# Antibody replacements against a bacterial HTH-type transcriptional regulator-like protein

The target is an HTH-type transcriptional regulator-like protein from bacteria: MMKFRHLRYFVAVAEELNFTHAAERLNMAQPPLSQQTKQMEDDLGTILIERGSRPMRLTRAGGAMLEHATRIW

The starting antibody Fv, numbered sequentially along each chain, is: VH: EVQLVQSGAEVKKPGASVKVSCKASGYTYTSILMHWVRQAPGQGLEWIGYINTERDRATYRRKFQGRVTMTADTSTSTVYMELSSLRSEDTAVYYCARLGSSGDDDTYFAYWGQGTLVTVSS VL: DVQVTQSPSSLSASVGDRVTITCRSSQSNGIIKILITLSWYLHKPGKAPQLLIYEFSNRASGVPDRFSGSGSGTDFTLTISSLQPEDFATYYCQQEYNGRSTFGQGTKVEIK

Folding the sequences together gives this model.
Amino acid sequence: MMKFRHLRYFVAVAEELNFTHAAERLNMAQPPLSQQTKQMEDDLGTILIERGSRPMRLTRAGGAMLEHATRIW
Amino acid sequence: EVQLVQSGAEVKKPGASVKVSCKASGYTYTSILMHWVRQAPGQGLEWIGYINTERDRATYRRKFQGRVTMTADTSTSTVYMELSSLRSEDTAVYYCARLGSSGDDDTYFAYWGQGTLVTVSS
Amino acid sequence: DVQVTQSPSSLSASVGDRVTITCRSSQSNGIIKILITLSWYLHKPGKAPQLLIYEFSNRASGVPDRFSGSGSGTDFTLTISSLQPEDFATYYCQQEYNGRSTFGQGTKVEIK
Repeated sequence: MMKFRHLRYFVAVAEELNFTHAAERLNMAQPPLSQQTKQMEDDLGTILIERGSRPMRLTRAGGAMLEHATRIW
Repeated sequence: EVQLVQSGAEVKKPGASVKVSCKASGYTYTSILMHWVRQAPGQGLEWIGYINTERDRATYRRKFQGRVTMTADTSTSTVYMELSSLRSEDTAVYYCARLGSSGDDDTYFAYWGQGTLVTVSS
Repeated sequence: DVQVTQSPSSLSASVGDRVTITCRSSQSNGIIKILITLSWYLHKPGKAPQLLIYEFSNRASGVPDRFSGSGSGTDFTLTISSLQPEDFATYYCQQEYNGRSTFGQGTKVEIK
């Protein structure tokens, strides 16, 4: 259901808290990274990233997802 | 179709510098990173670093830090790699490569230049 | 930087043989494993490297289905199910982390 690629993108964004920096880390352009991360949130029915905050931050669900993703590996 | 066309072969003496160019054509998609990779005679592929052409910032393998400089000229869609203080072991074919995800599930770009032979000899 | 070790360094095989090449990743503390990817390349003298496999197991466009990639954790394998004459080449794994790459030392596949 959730694609491994989406989880990988989310982890990069969560670590950098900056879409432009995360895109460089993933060797890709920023617009598709933002779109795919949003698609993951829509598919899960929850918001993981608080895009309007400065600095950008994770929601509680986002923090839990990051901990889960890093522990499974 | 995307093409990466590199500058021609170079012959240099030890202690000199070389600047290799890589011009992108046939594709208007702006990729983030241009990588440089080399292969010395009888050796494997060796990653040198990349330049982020949107940010005009480069990251180098530690081995090359201090001797390599990568720059970009977006008006001509060209990137450059300059290697200074050349030694005989820097003799190699140097490749530029545009590698990365398009963001689609099943698409990955892997475009390589034709290679540039740099020979360092007395 | 993360290092990768490739084996064997060379092998001889006949057309039709199944060929297996392995790549082992040396991963240190502080590496976020889900952010690592691995690719396989074919390289012939006088030509640019050709991508075969990206992101562990995905075949690049136009790559025959006799090429497959597998593995997890630190151990990865490229398999050629039925070697063809055009497969005589040197093969490299490439590991990527944070945009940085490391290539294996290569495996030269020679036709008997």

All effects on binding are estimated from structures that are themselves computed, and none has been tested by experiment.

## CDR-H3 and the contacts around N27

What happens when H:G103->D in the heavy chain is paired with L:K33->I in the light chain? The variant underperforms the start by a wide margin in silico. Originally, the H:G103 backbone hydrogen-bonds to Q36 (unprefixed residues are the target's), and L:K33 rests against W73. Aspartate may restrict a flexible turn, and branched isoleucine lacks lysine's reach, but no reliable pose emerges to test either idea.

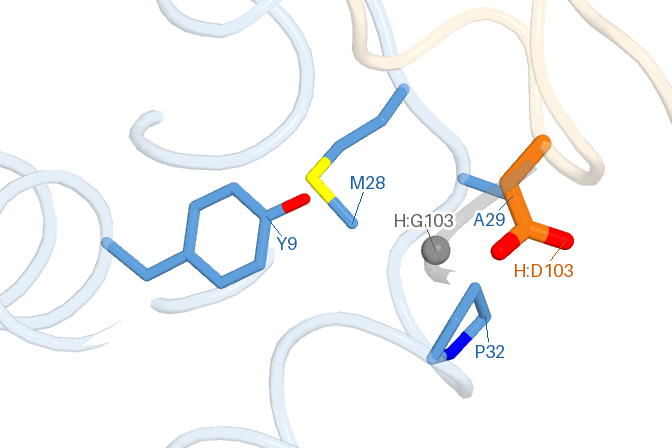
H:G103->D is overlaid on the starting pose near Y9, M28, A29 and P32, with the old residue gray, the new one orange and target residues blue. Only one of the repeated predictions is pictured each time, with dashes for its possible hydrogen bonds; the discussion ignores those that don't recur across predictions.

How does the start respond to H:D105->P with L:E96->M? It underperforms badly in silico. H:D105 normally makes a salt bridge with K3 and a backbone hydrogen bond to R5, while L:E96 hydrogen-bonds to N27. Losing these polar groups could be costly, although the variant's placement is too uncertain to tell.

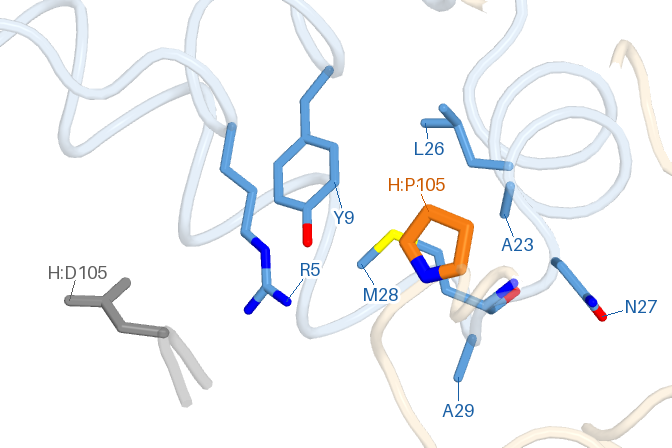
H:D105->P is laid onto the starting pose among R5, Y9, L26 and N27.

What about H:H35->S together with L:I32->R? In silico, this pair greatly underperforms the start. H:H35 hydrogen-bonds to N27, which serine may be too short to reach. L:I32 lies against E15, where arginine might seem a natural partner, but there is no trustworthy pose to show such a pairing.

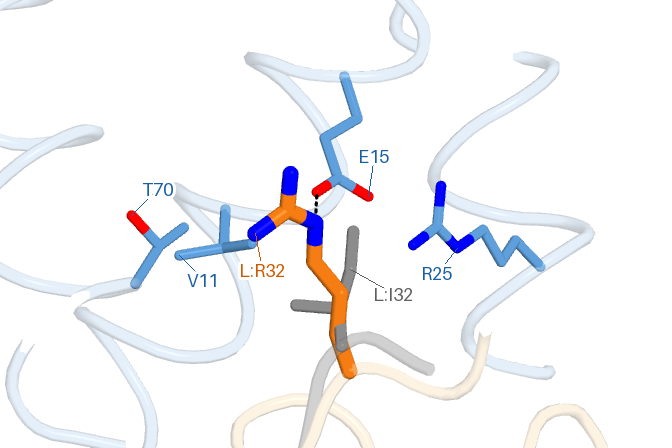
L:I32->R appears with V11, E15, R25 and T70.

Where do the adjacent replacements L:K33->N and L:I34->V leave the design? It underperforms severely in silico. Both original residues touch W73, and L:I34 also nestles against F4, L7, R8 and V11. Shorter side chains plausibly cover this largely hydrophobic patch less well, though their contacts cannot be modeled with confidence.

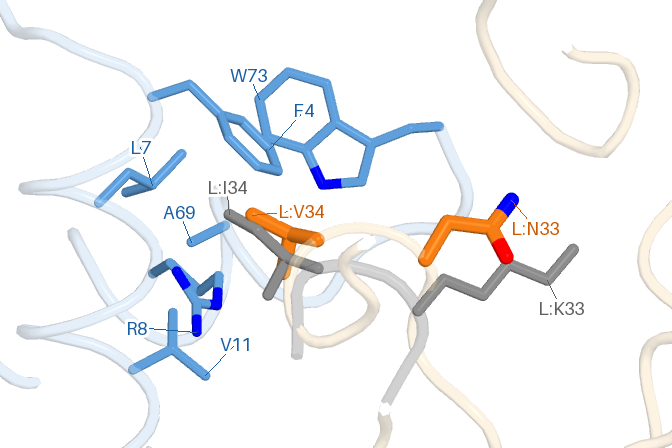
L:K33->N and L:I34->V are shown beside F4, L7, V11 and W73.

## CDR-H1 and the loop carrying A29

What follows from combining H:I32->H with H:D105->P? The combination underperforms heavily in silico. A polar ring replaces the aliphatic contact with A29, and proline removes the charge that pairs with K3. No dependable pose results. Both variants containing H:P105 fare poorly, which casts suspicion on it, but neither tests it alone.

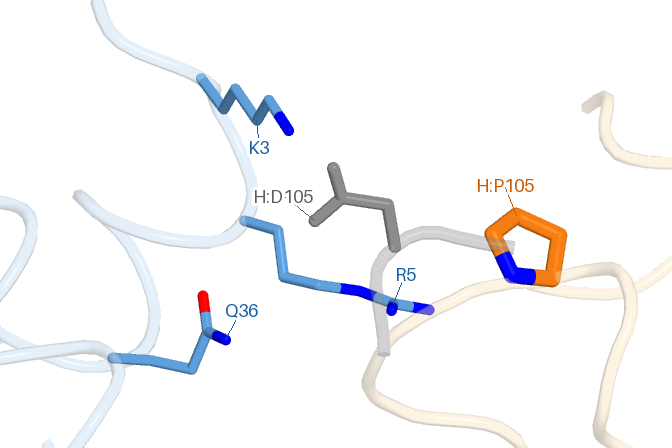
H:D105->P is superimposed on the starting pose near K3, R5 and Q36.

Do H:Y29->F and H:G100->P make a difference? They do: the variant sharply underperforms in silico, leaving the start as the current lead. The original residues only graze A29 and N27, respectively, and the new arrangement is uncertain, so contacts explain little. Proline might forbid a loop shape that glycine allows.

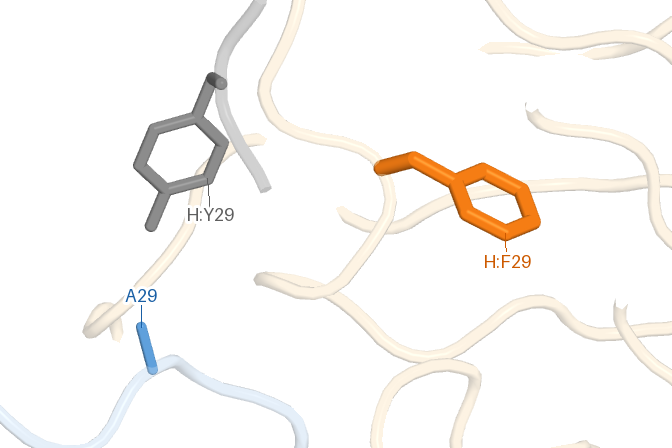
H:Y29->F is overlaid on the starting pose beside A29.

How do the neighbors H:I32->P and H:L33->M fare together? They outperform the start by a large margin in silico, and both are carried forward. H:P32 keeps the contact with A29, while H:M33 retains N27 and also reaches E24. Elsewhere, H:S31 settles against M28, and L:E55 gains a salt bridge with R8. Methionine's longer, flexible chain may fit this surface better while proline steadies the loop, but the round cannot divide the credit.

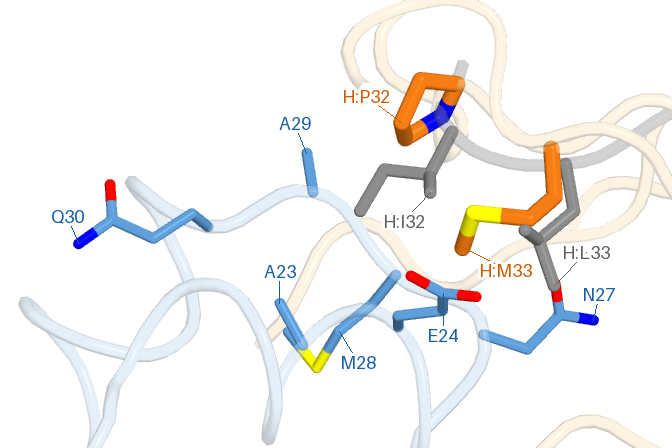
H:I32->P and H:L33->M are shown with E24, N27, M28 and A29.

## The hydrophobic patch and the heavy-chain loops

With that design as the current lead, what comes of H:D104->Y and L:E55->D? The pair strongly underperforms it in silico. H:D104 only skims R5 and Q36, whereas L:E55 forms salt bridges with R5 and R8. Aspartate keeps that charge but shortens its reach, and tyrosine adds considerable bulk to CDR-H3. Without a credible pose, either remains a possible cause.

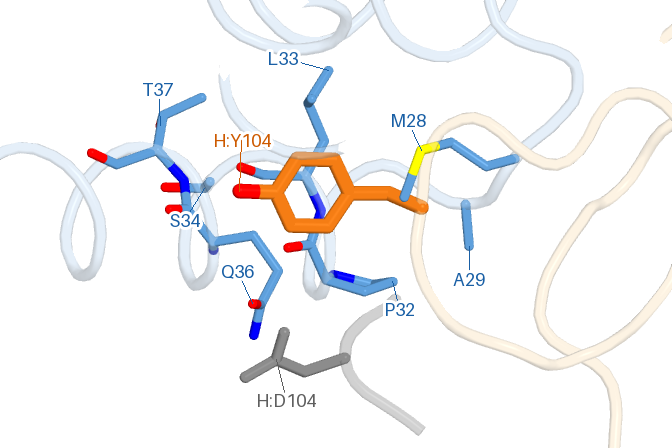
H:D104->Y is laid onto the earlier pose near M28, P32, Q36 and T37.

What do the larger side chains of H:S31->L and L:I34->Y bring? In silico, the result underperforms the current lead by far. H:L31 still touches M28. L:Y34 keeps most of isoleucine's contacts, adds packing and a hydrogen bond to the backbone at A69, and trades packing against R8 for a backbone hydrogen bond. Other contacts form nearby, but L:I32 leaves E15 and the salt bridge from L:E55 to R8 disappears. Accommodating the bulk may cost more than the new contacts return.

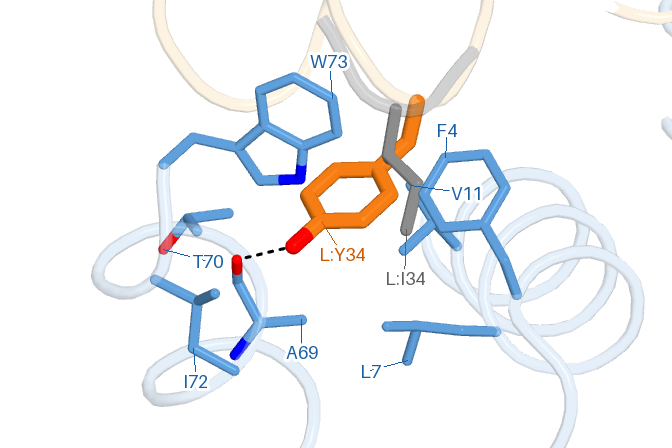
L:I34->Y is drawn among F4, L7, V11, A69 and W73.

And if L:I34->L comes with H:S101->G? This variant greatly underperforms in silico. Glycine removes the hydroxyl that hydrogen-bonds to R5 and Y9. Leucine preserves hydrophobicity but moves the branch point, perhaps spoiling the fit around L7, V11 and W73. The modeled complex is too uncertain to distinguish these effects.

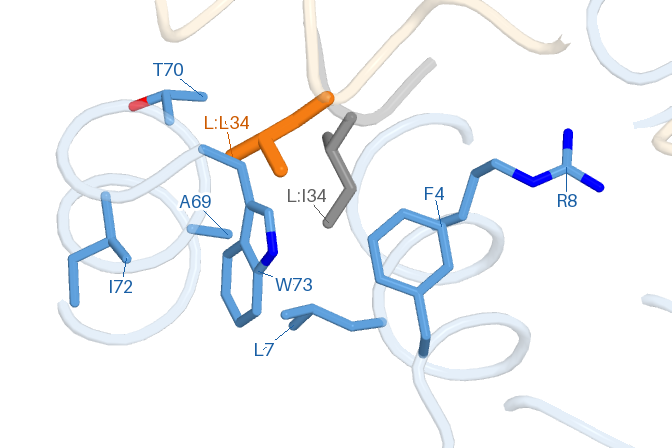
L:I34->L is superimposed on the earlier pose beside F4, L7, R8 and W73.

What happens when H:M33->L restores the original leucine alongside H:L99->T? The design falls far behind, underperforming the current lead in silico. H:M33 spans E24 and N27, while H:L99 only brushes N27. Losing methionine's reach is a plausible explanation, but threonine may also disturb CDR-H3, and no reliable placement settles the matter.

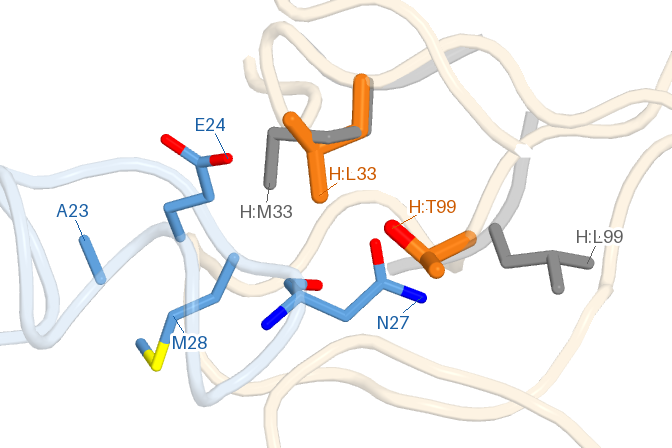
H:M33->L and H:L99->T are overlaid on the earlier pose near A23, E24, N27 and M28.

## The surface from R25 to P32

How does the current lead take H:D106->G with L:G99->A? The variant outperforms it in silico and takes its place. H:D106 makes only glancing contact with R5, whereas H:G106 forms a backbone hydrogen bond to it. L:A99 preserves the main-chain hydrogen bond with R25 and adds packing against N27. H:R57 also gains a salt bridge with E24 and H:D104 a backbone hydrogen bond to Q36, although H:S101 loses its bond to Y9 and L:I34 leaves F4. Flexibility in one loop and an added methyl group in the other may both contribute.

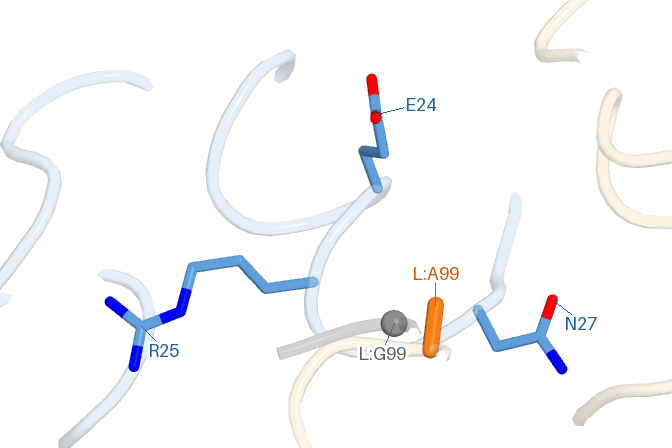
L:G99->A appears beside E24, R25 and N27.

What is the effect of L:N29->Q plus L:L35->R? The variant roughly matches the current lead in silico and is not kept. L:Q29 gives up a faint contact with W73. L:R35 exchanges leucine's packing on V11 and A12, and its backbone bond to R8, for a salt bridge with E15, but sits near positively charged R25. CDR-L1 gains packing on F4 and W73 as CDR-L3 loses some on N27, so gains and losses may cancel.

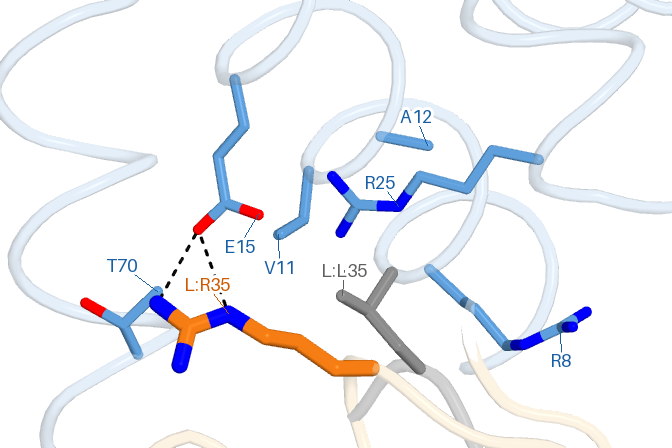
L:L35->R is shown with V11, A12, E15 and R25.

What if acids become amides, through H:D105->Q and L:E96->Q? The design underperforms the current lead dramatically in silico. H:D105 hardly contacts R5, while H:Q105 hydrogen-bonds to R8 and the L26 backbone and lies against Y9 and L26. L:Q96 keeps the hydrogen bond to N27 but loses its packing there and the salt bridge with R8. The pose shifts, adding contacts at N27 and P32 while breaking CDR-H1 packing on M28 and A29 and the bond from H:N52 to E24. These losses may outweigh the additions.

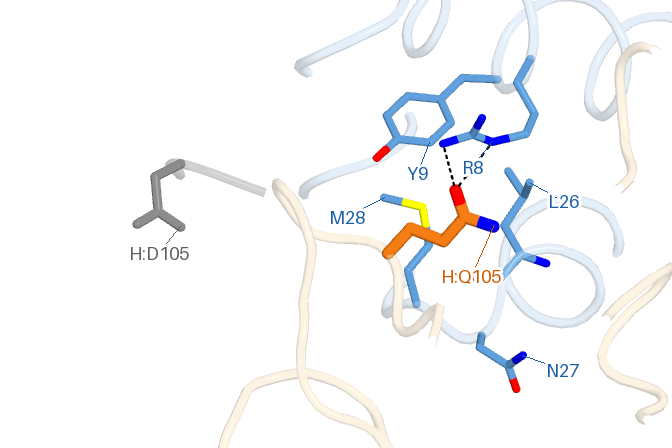
H:D105->Q is shown near R8, Y9 and L26, with the earlier binder laid onto the new pose.

How do H:S31->W and H:G103->V compare? They perform about level with the current lead in silico, so it stays. Tryptophan extends serine's M28 contact to A29 and P32, while valine, like glycine, merely grazes P32. The backbone hydrogen bonds from H:D104 to Q36 and H:G106 to R5 disappear, possibly offsetting the broader packing.

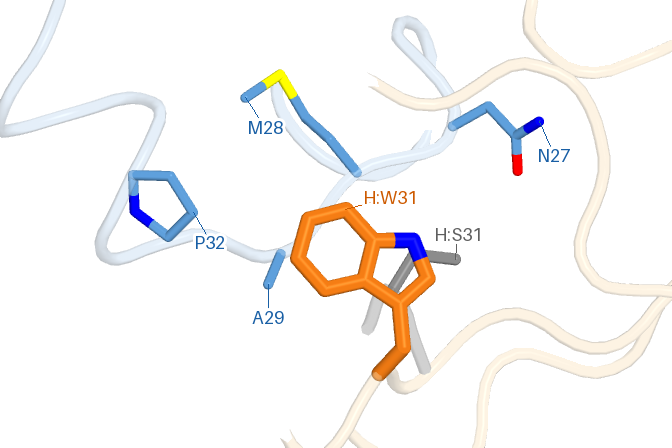
H:S31->W is drawn with N27, M28, A29 and P32.

## What the target wants from a binder

The best design overall carries H:I32->P, H:L33->M, H:D106->G and L:G99->A: VH: EVQLVQSGAEVKKPGASVKVSCKASGYTYTSPMMHWVRQAPGQGLEWIGYINTERDRATYRRKFQGRVTMTADTSTSTVYMELSSLRSEDTAVYYCARLGSSGDDGTYFAYWGQGTLVTVSS VL: DVQVTQSPSSLSASVGDRVTITCRSSQSNGIIKILITLSWYLHKPGKAPQLLIYEFSNRASGVPDRFSGSGSGTDFTLTISSLQPEDFATYYCQQEYNARSTFGQGTKVEIK

It far outperforms the start in silico, and its interface is predicted with moderate confidence.

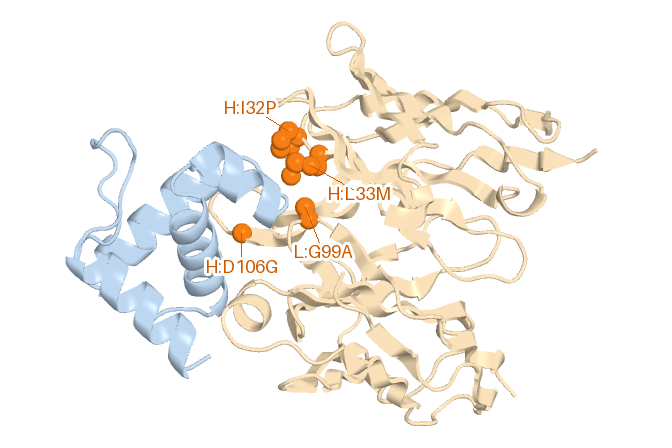
The final complex shows the target in pale blue and the binder in pale orange, with side chains that differ from the start as orange spheres.

The predictions favor a close fit around the loop from N27 to A29: proline at H:32, flexible methionine at H:33 and small alanine at L:99, with H:H35 and L:E96 hydrogen-bonding to N27. Acidic E24 takes hydrogen bonds from H:Y50 and H:N52 and positive charge from H:R55 and H:R57, while basic R8 pairs with L:E96. Aliphatic L:I31, L:I34 and L:L35 cover the patch around V11, L:N98 engages R25, and glycine at H:106 offers its backbone to R5.

The predictions disfavor variants that reshape L:I34, neutralize L:E96, shorten H:H35 or L:E55, or put proline at H:100 or H:105. Extra contacts alone do not ensure better predicted binding. Because every round pairs its replacements, each preference at a single position remains an inference.